Designing a minibinder for a DUF3368 domain-containing protein

Target sequence: MIVSDASPLIYLAKAGKLYLLREMFGKVLTEEEVKRETIDRGKEESAPDASVIEDAVNAGWIEVAKVEEEKSFSGIHKGEGNTILLAKKHKCLVLIDEEDGREVARAVGLKVRGCLYVLKNAVEKGLMSKDGAIRTLDEMIEDGFRISTRIYVKFLEEMKR

Starting binder sequence: SKEAEIAELEARIAELRGQLLELADIEVAKAAARGLDLPPPSQEKDPYDEDYAEGYDPELLQQAIAIIKQVSALNERIDELEQ

Here is the predicted structure of the unmutated complex.
């Protein structure tokens, strides 16, 4: 079981790879503020990723939860902060791609990962090929996923046999 | 011959991979000019723990993606020749 911020849900859904989270982690929790950002806002814009994420919620393997008491964290958005609090409650891995959110998550004692880990771990588990992981990352970048060239090259080197 | 064609394709792939590494070096140099010290590309660091976007330059990244698409196409041609 894991808790996910908006970015991993959006980009994996856009790439047709949201199912990897189910296969790798079973149940995915997301916070109510993240649901508004991904499903509700995306449906207003007719974004196809919003429908994919909503289907996962309706199927029951993505669960929307609400934090009991919200806290403000300096330098990060409400959705990221609520995601961190939810993951702390459940003492589980959190998926966050943005560094400011990852820094806060680490500071409160959480294990934090992002989309690159999902792709690498999917390859290691035999859920996708190395070439498939590269194509998926390229699609995510085309859809707006921000990654430095240095990290992109490093990921590609790790996908070599 | 098939062997000669495969060798030519492999040489082109090696050149493209060299260009890919040069793009990563250019990114590090550009970041340094802005006062951001990124690790050299040869430094070992877990990419899953790193700031994904530190030093982000969309033009360099698009060039890197274009190179990888060419490498993928050449590898597919080699696979076809080896069957």
């Amino acid at each position: 079981m894991i808790v996910s911020d908006a970015s991993p849900l959006i980009y994996l859904a856009k790439a047709g790879k949201l199912y990897l989270l189910r296969e790798m982690f079973g149940k995915v929790l997301t916070e109510e503020e993240v649901k508004r950002e991904t499903i509700d806002r995306g449906k207003e814009e007719s974004a196809p990723d919003a429908s994919v994420i909503e289907d996962a919620v309706n199927a029951g393997w993505i669960e929307v939860a609400k934090v009991e008491e919200e806290k403000s964290f300096s330098g990060i958005h409400k959705g990221e902060g609520n995601t961190i609090l939810l993951a702390k409650k459940h003492k589980c891995l959190v998926l966050i791609d943005e560094e400011d959110g990852r820094e806060v998550a680490r500071a409160v004692g959480l294990k934090v990962r992002g989309c690159l880990y999902v792709l690498k771990n999917a390859v290691e588990k035999g859920l996708m090929s190395k070439d498939g992981a590269i194509r998926t990352l390229d699609e995510m970048i085309e859809d707006g996923f921000r990654i430095s060239t240095r990290i992109y090259v490093k990921f590609l080197e790790e996908m070599k046999r | 011959s098939k062997e000669a064609e495969i060798a030519e394709l492999e040489a082109r792939i090696a050149e493209l991979r060299g260009q890919l590494l040069e793009l990563a070096d250019i990114e590090v140099a550009k970041a340094a000019a802005r006062g951001l010290d990124l690790p050299p590309p040869s430094q070992e660091k877990d990419p899953y723990d790193e700031d994904y976007a530190e030093g982000y330059d969309p033009e360099l990244l698009q060039q890197a993606i274009a190179i990888i698409k060419q490498v993928s196409a050449l590898n597919e041609r080699i696979d076809e020749l080896e069957q």

All structures and binding effects described here are computed predictions, and none has been measured in an experiment.

Step 1. In the binder, loop residue D49 grazes target R102 and R106, while I65 on helix 2 rests against target I141 and Y152. What happens with D49->G and I65->T?

Result: The predicted effect is positive, and this variant becomes the incumbent, the design that further mutations build on and are compared with. T65 keeps the same partners, G49 lightly touches target R106, V112 and R113, and binder P41 gains contact with target R150 and V153. Glycine may help the loop settle, but neither mutation can be credited alone.

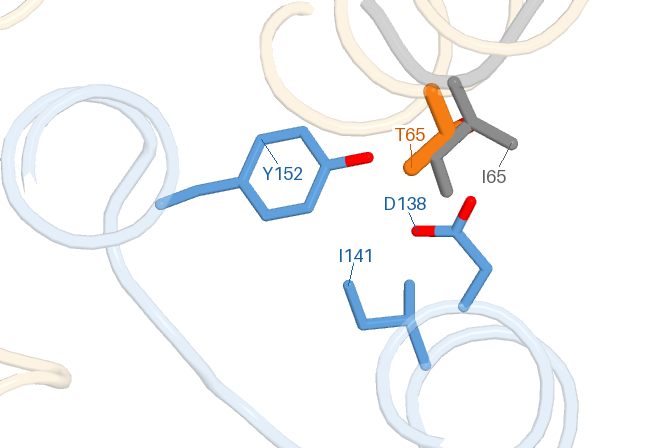
I65->T beside target D138, I141 and Y152, with the old side chain gray, the new one orange and target residues blue. The close-ups each come from a single predicted structure, whose polar contacts are dashed; the text goes by what most predictions agree on, which may be fewer bonds.

Step 2. On binder helix 1, L23 brushes target T149, while E27 lies against target S148 and T149 and hydrogen-bonds to the backbone of T149 and R150. How do L23->N and E27->Y fare?

Result: The predicted effect is strongly negative, and the incumbent stands. No reliable bound arrangement emerges. Losing the glutamate's hydrogen bonds is a plausible cause, though N23 may contribute.

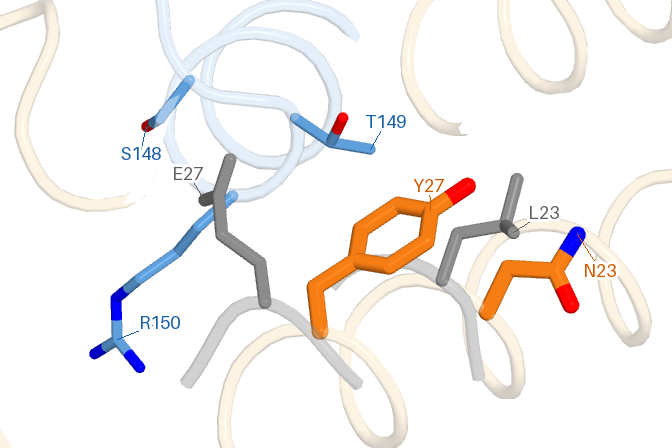
E27->Y and L23->N with target S148, T149 and R150.

Step 3. Binder loop residue P39 sits against target R150 and hydrogen-bonds to it through the backbone. What does P39->W do?

Result: The mutation is dropped, as its predicted effect is negative. W39 hardly reaches R150, and binder A24 and P41 also lose their packing on that arginine. Proline's rigidity probably helps shape the loop around it.

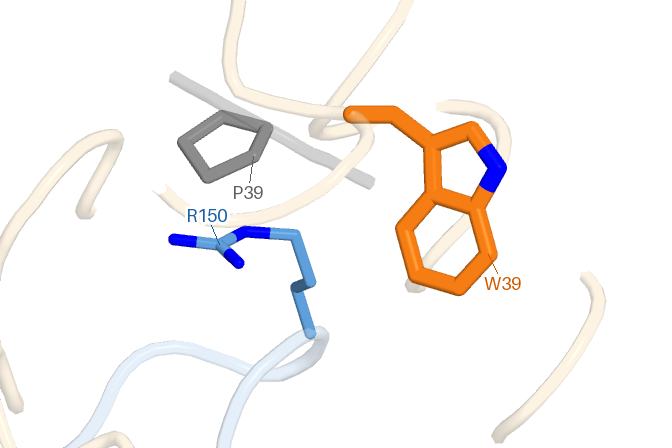
P39->W beside target R150.

Step 4. On binder helix 2, L61 contacts target I141, I147 and Y152, and its backbone hydrogen-bonds to T149. Binder I68 touches target Y152 and L156. What follows from L61->M with I68->V?

Result: The predicted effect is neutral, so neither is kept. M61 retains the hydrophobic partners and lies along target S148 and T149 without the hydrogen bond, while V68 touches what I68 did. This surface seems to accept similar aliphatic side chains.

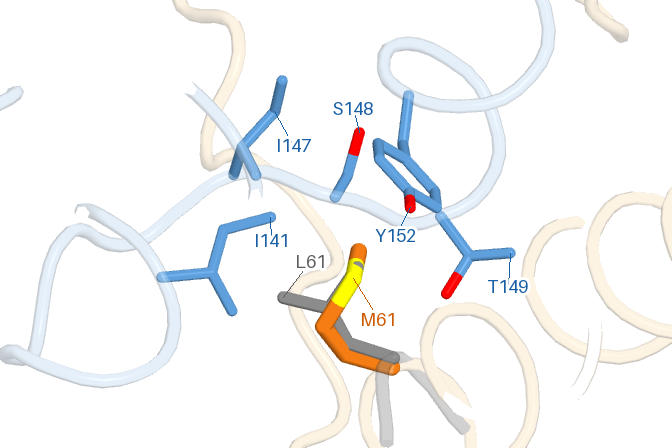
L61->M among target I141, I147, S148, T149 and Y152.

Step 5. Binder loop residue Y48 nestles among target L116, Y117, K120, F155 and E158, hydrogen-bonding to E158. The backbone of binder E50 bonds to target R102. What comes of Y48->F and E50->A?

Result: The incumbent stays, since the predicted effect is neutral. F48 loses the hydrogen bond but keeps the packing, and A50 keeps the backbone bond. The ring at 48 therefore appears to matter more than its hydroxyl.

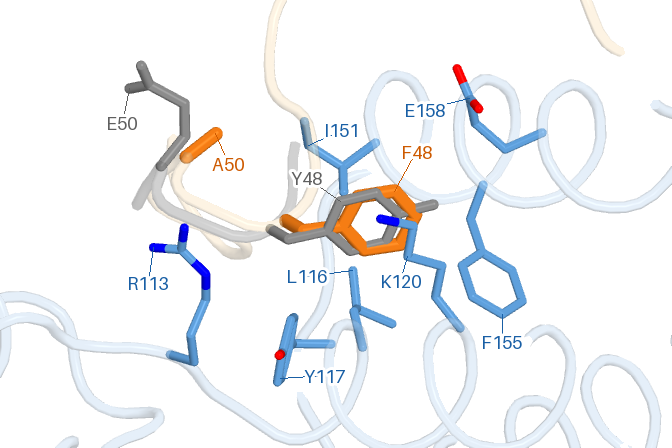
Y48->F and E50->A with target L116, Y117, K120, F155 and E158.

Step 6. Binder loop residue Y52 fits against target D97, R102, G114, L116, F145 and I151, with hydrogen bonds to D97, C115 and S148. How does Y52->D compare?

Result: Its predicted effect is strongly negative, and it is discarded. The binder shifts, those contacts vanish, and D52 ends up near the like charge of target E99. Lost aromatic packing and charge repulsion probably both contribute.

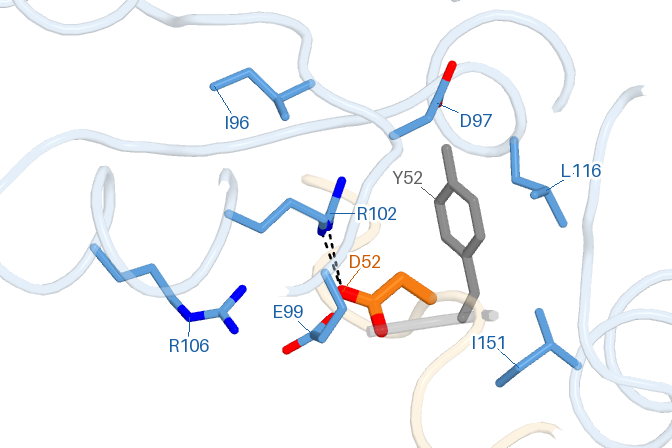
Y52->D with target D97, E99, R102, L116 and I151.

Step 7. Binder loop residue Y56 leans on target R146 and I147, whereas D79 on binder helix 2 has no lasting target contact. What is expected of Y56->K with D79->W?

Result: Together they have a negative predicted effect and are set aside. K56 touches target I147 and S148, W79 finds no steady partner, and binder D51 loses salt bridges to target R102 and R106. Lysine may be a poor neighbour for target R146, but the mutations are not separated.

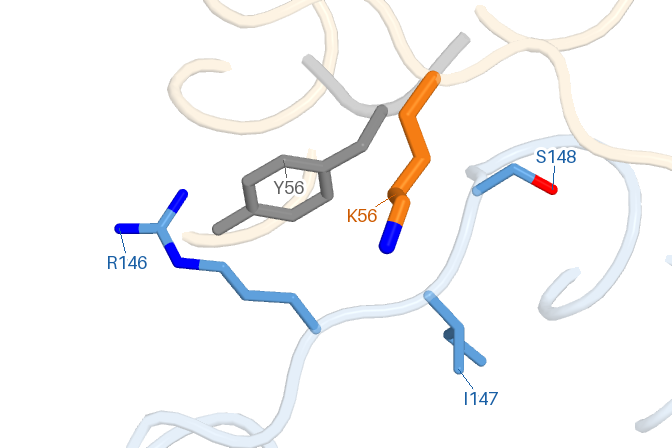
Y56->K beside target R146, I147 and S148.

Step 8. Binder loop residue E44 forms a salt bridge with target R150 and touches I151 and K154. What does E44->I bring?

Result: The predicted effect is strongly positive, and I44 joins G49 and T65 in the incumbent. It packs against target R150, I151 and K154, and its backbone hydrogen-bonds to K154. Isoleucine likely suits the nonpolar patch formed by I151 and the long hydrocarbon stems of its charged neighbours. Target R150 still has a salt bridge, with binder E27.

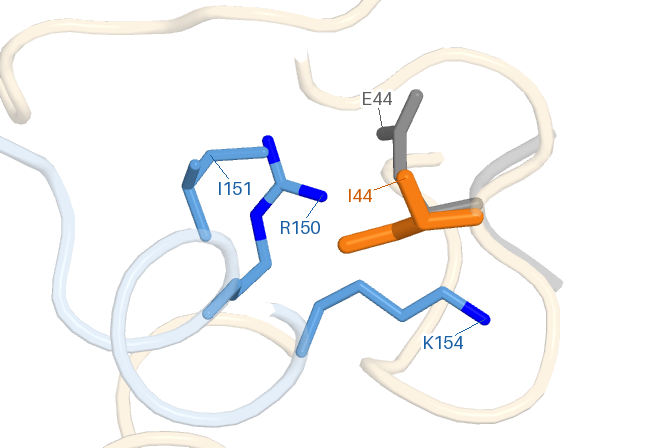
E44->I with target R150, I151 and K154.

Step 9. Besides that salt bridge, binder E27 packs against target R150 and hydrogen-bonds to the backbone of T149 and R150. What if it is shortened by E27->D?

Result: A strongly negative predicted effect leaves glutamate in place. D27 keeps the backbone bonds and touches T149, but loses the salt bridge and packing with R150. Glutamate's extra methylene apparently lets it reach both the backbone and the arginine side chain.

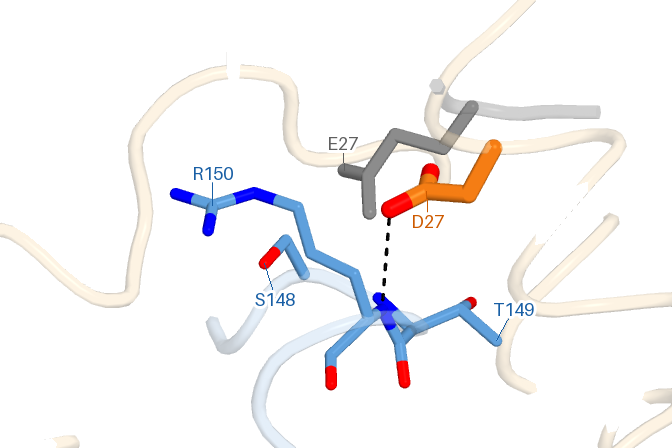
E27->D beside target S148, T149 and R150.

Step 10. Binder loop residue P41 contacts target R150, V153 and K154, and V71 on binder helix 2 skims target D138. How do P41->Y and V71->Y perform?

Result: The predicted effect is negative, and the incumbent holds. Y71 reaches target L156 and K160, while Y41 keeps V153 and K154 but loses R150. Disturbing the loop may outweigh the new helix contacts, although either tyrosine could be responsible.

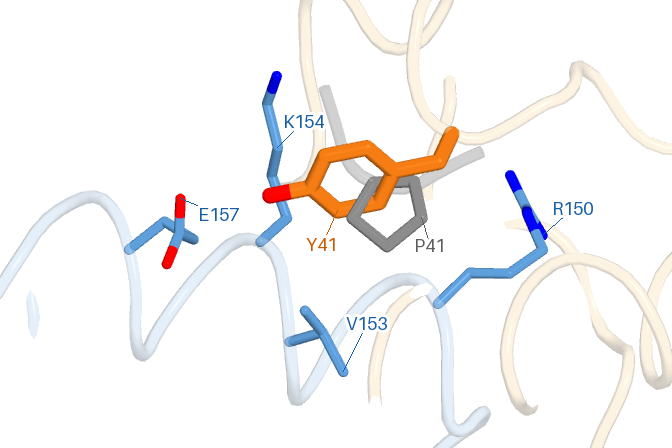
P41->Y with target R150, V153, K154 and E157.

Step 11. Binder loop residue P47 rests on target I151 and K154. What is the effect of P47->A?

Result: Proline stays, because the predicted effect is strongly negative. A47 retains only K154, and binder E27 no longer packs against target R150. These changes seem modest for so large a penalty, so added loop flexibility may also matter.

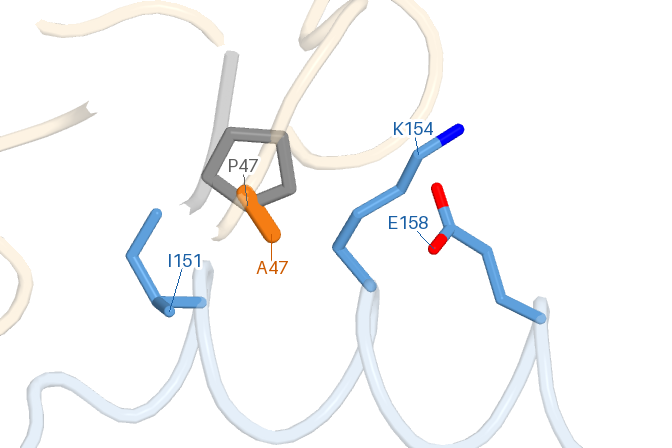
P47->A beside target I151, K154 and E158.

Step 12. The backbone of binder G49 hydrogen-bonds to target R102, and K69 on binder helix 2 touches target E142. Where do G49->N and K69->I lead?

Result: Neither is carried forward, as the predicted effect is negative. N49 bonds to target R106 and R113 instead, while I69 has no stable target contact. The cost could lie in losing glycine's backbone freedom, the positive charge near E142, or both.

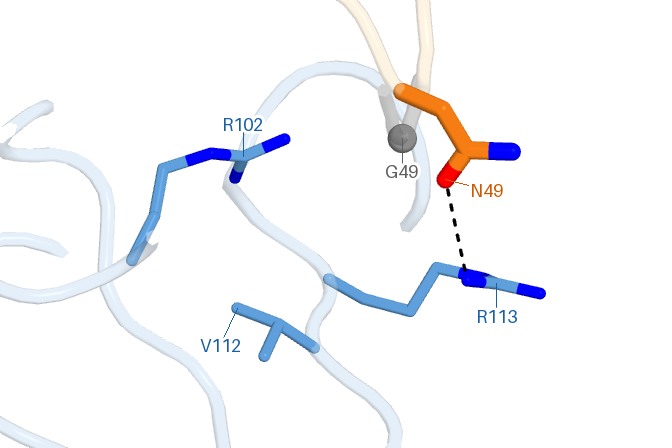
G49->N with target R102, V112 and R113.

Step 13. On binder helix 2, I68 now lies against target D138, I141 and Y152. What does I68->Q change?

Result: The predicted effect is neutral, and isoleucine remains. Q68 keeps target Y152 and otherwise meets I134 and L156. The position seems adaptable enough for a polar side chain to find substitute contacts.

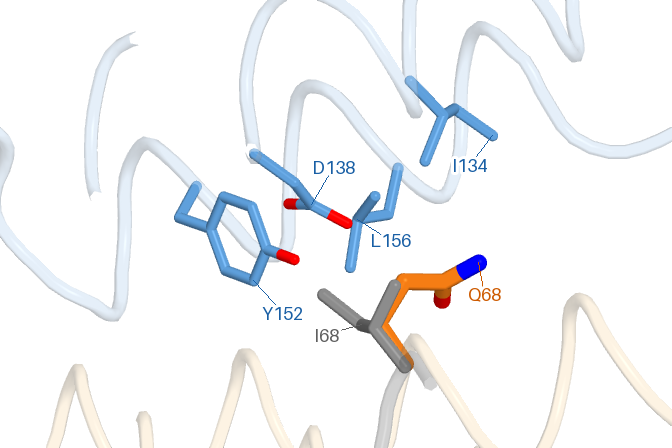
I68->Q with target I134, D138, Y152 and L156, the old binder superimposed on the new pose.

Step 14. Binder I44 covers target R150, I151 and K154, while A64 on binder helix 2 only just meets target T149. What happens with I44->H and A64->N?

Result: The pair has a strongly negative predicted effect and is rejected. The binder cannot be placed with confidence, so contacts offer no explanation. Histidine may fit the nonpolar patch poorly, or asparagine may crowd the helix against the target.

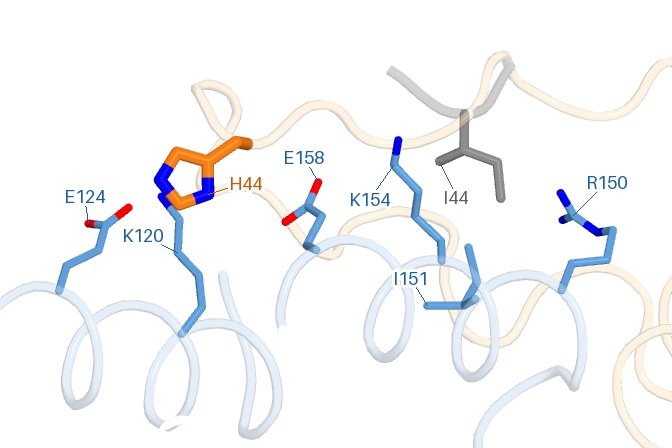
I44->H near target R150, I151 and K154, the variant superimposed on the earlier design's pose.

Step 15. Binder L61 now makes only glancing contact with target R146, I147 and S148. How does L61->F fare?

Result: Here the predicted effect is negative, and leucine is retained. F61 packs against target I141, R146 and I147, but binder E27 and V28 lose their packing on target R150, and the E27 salt bridge breaks. The rigid ring may displace the binder in a way that flexible methionine did not.

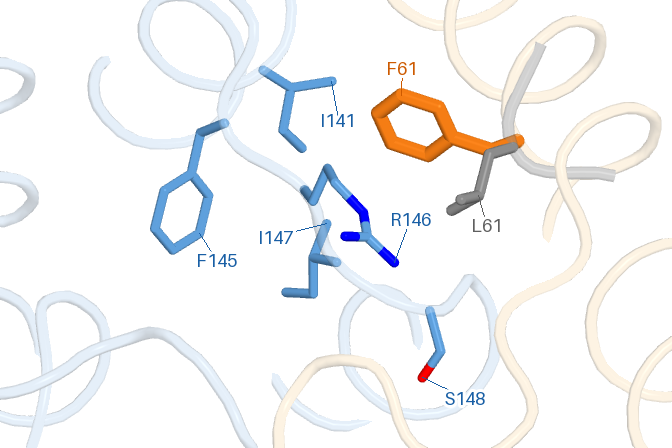
L61->F among target I141, F145, R146, I147 and S148.

The best design overall carries E44->I, D49->G and I65->T, with a strongly positive predicted effect relative to the start.

Final binder sequence: SKEAEIAELEARIAELRGQLLELADIEVAKAAARGLDLPPPSQIKDPYGEDYAEGYDPELLQQATAIIKQVSALNERIDELEQ

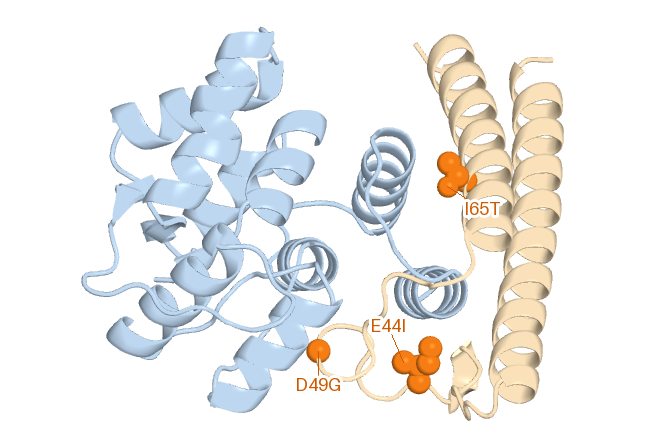
The final complex, with the target pale blue, the binder pale orange and side chains that differ from the start as orange spheres.

The predictions favor a binder that surrounds target R150, I151 and K154. On helix 1, that means glutamate at 27, long enough to reach both the target backbone and the R150 side chain. In the loop, they favor hydrophobic isoleucine at 44, prolines at 39 and 47, and tyrosine at 52 against target R102, L116 and I151. Paired mutations give less certain support to binder P41, G49, Y56 and an aromatic ring at 48, whose hydroxyl appears dispensable.

Binder helix 2, facing target I141 and Y152, looks more forgiving: it accepts glutamine at 68, or methionine at 61 together with valine at 68. The predictions disfavor shortening E27, putting aspartate at 52, replacing the loop prolines tested, and adding a bulky ring at 61. New contacts elsewhere seem a poor trade for loosening the modelled hold on target R150.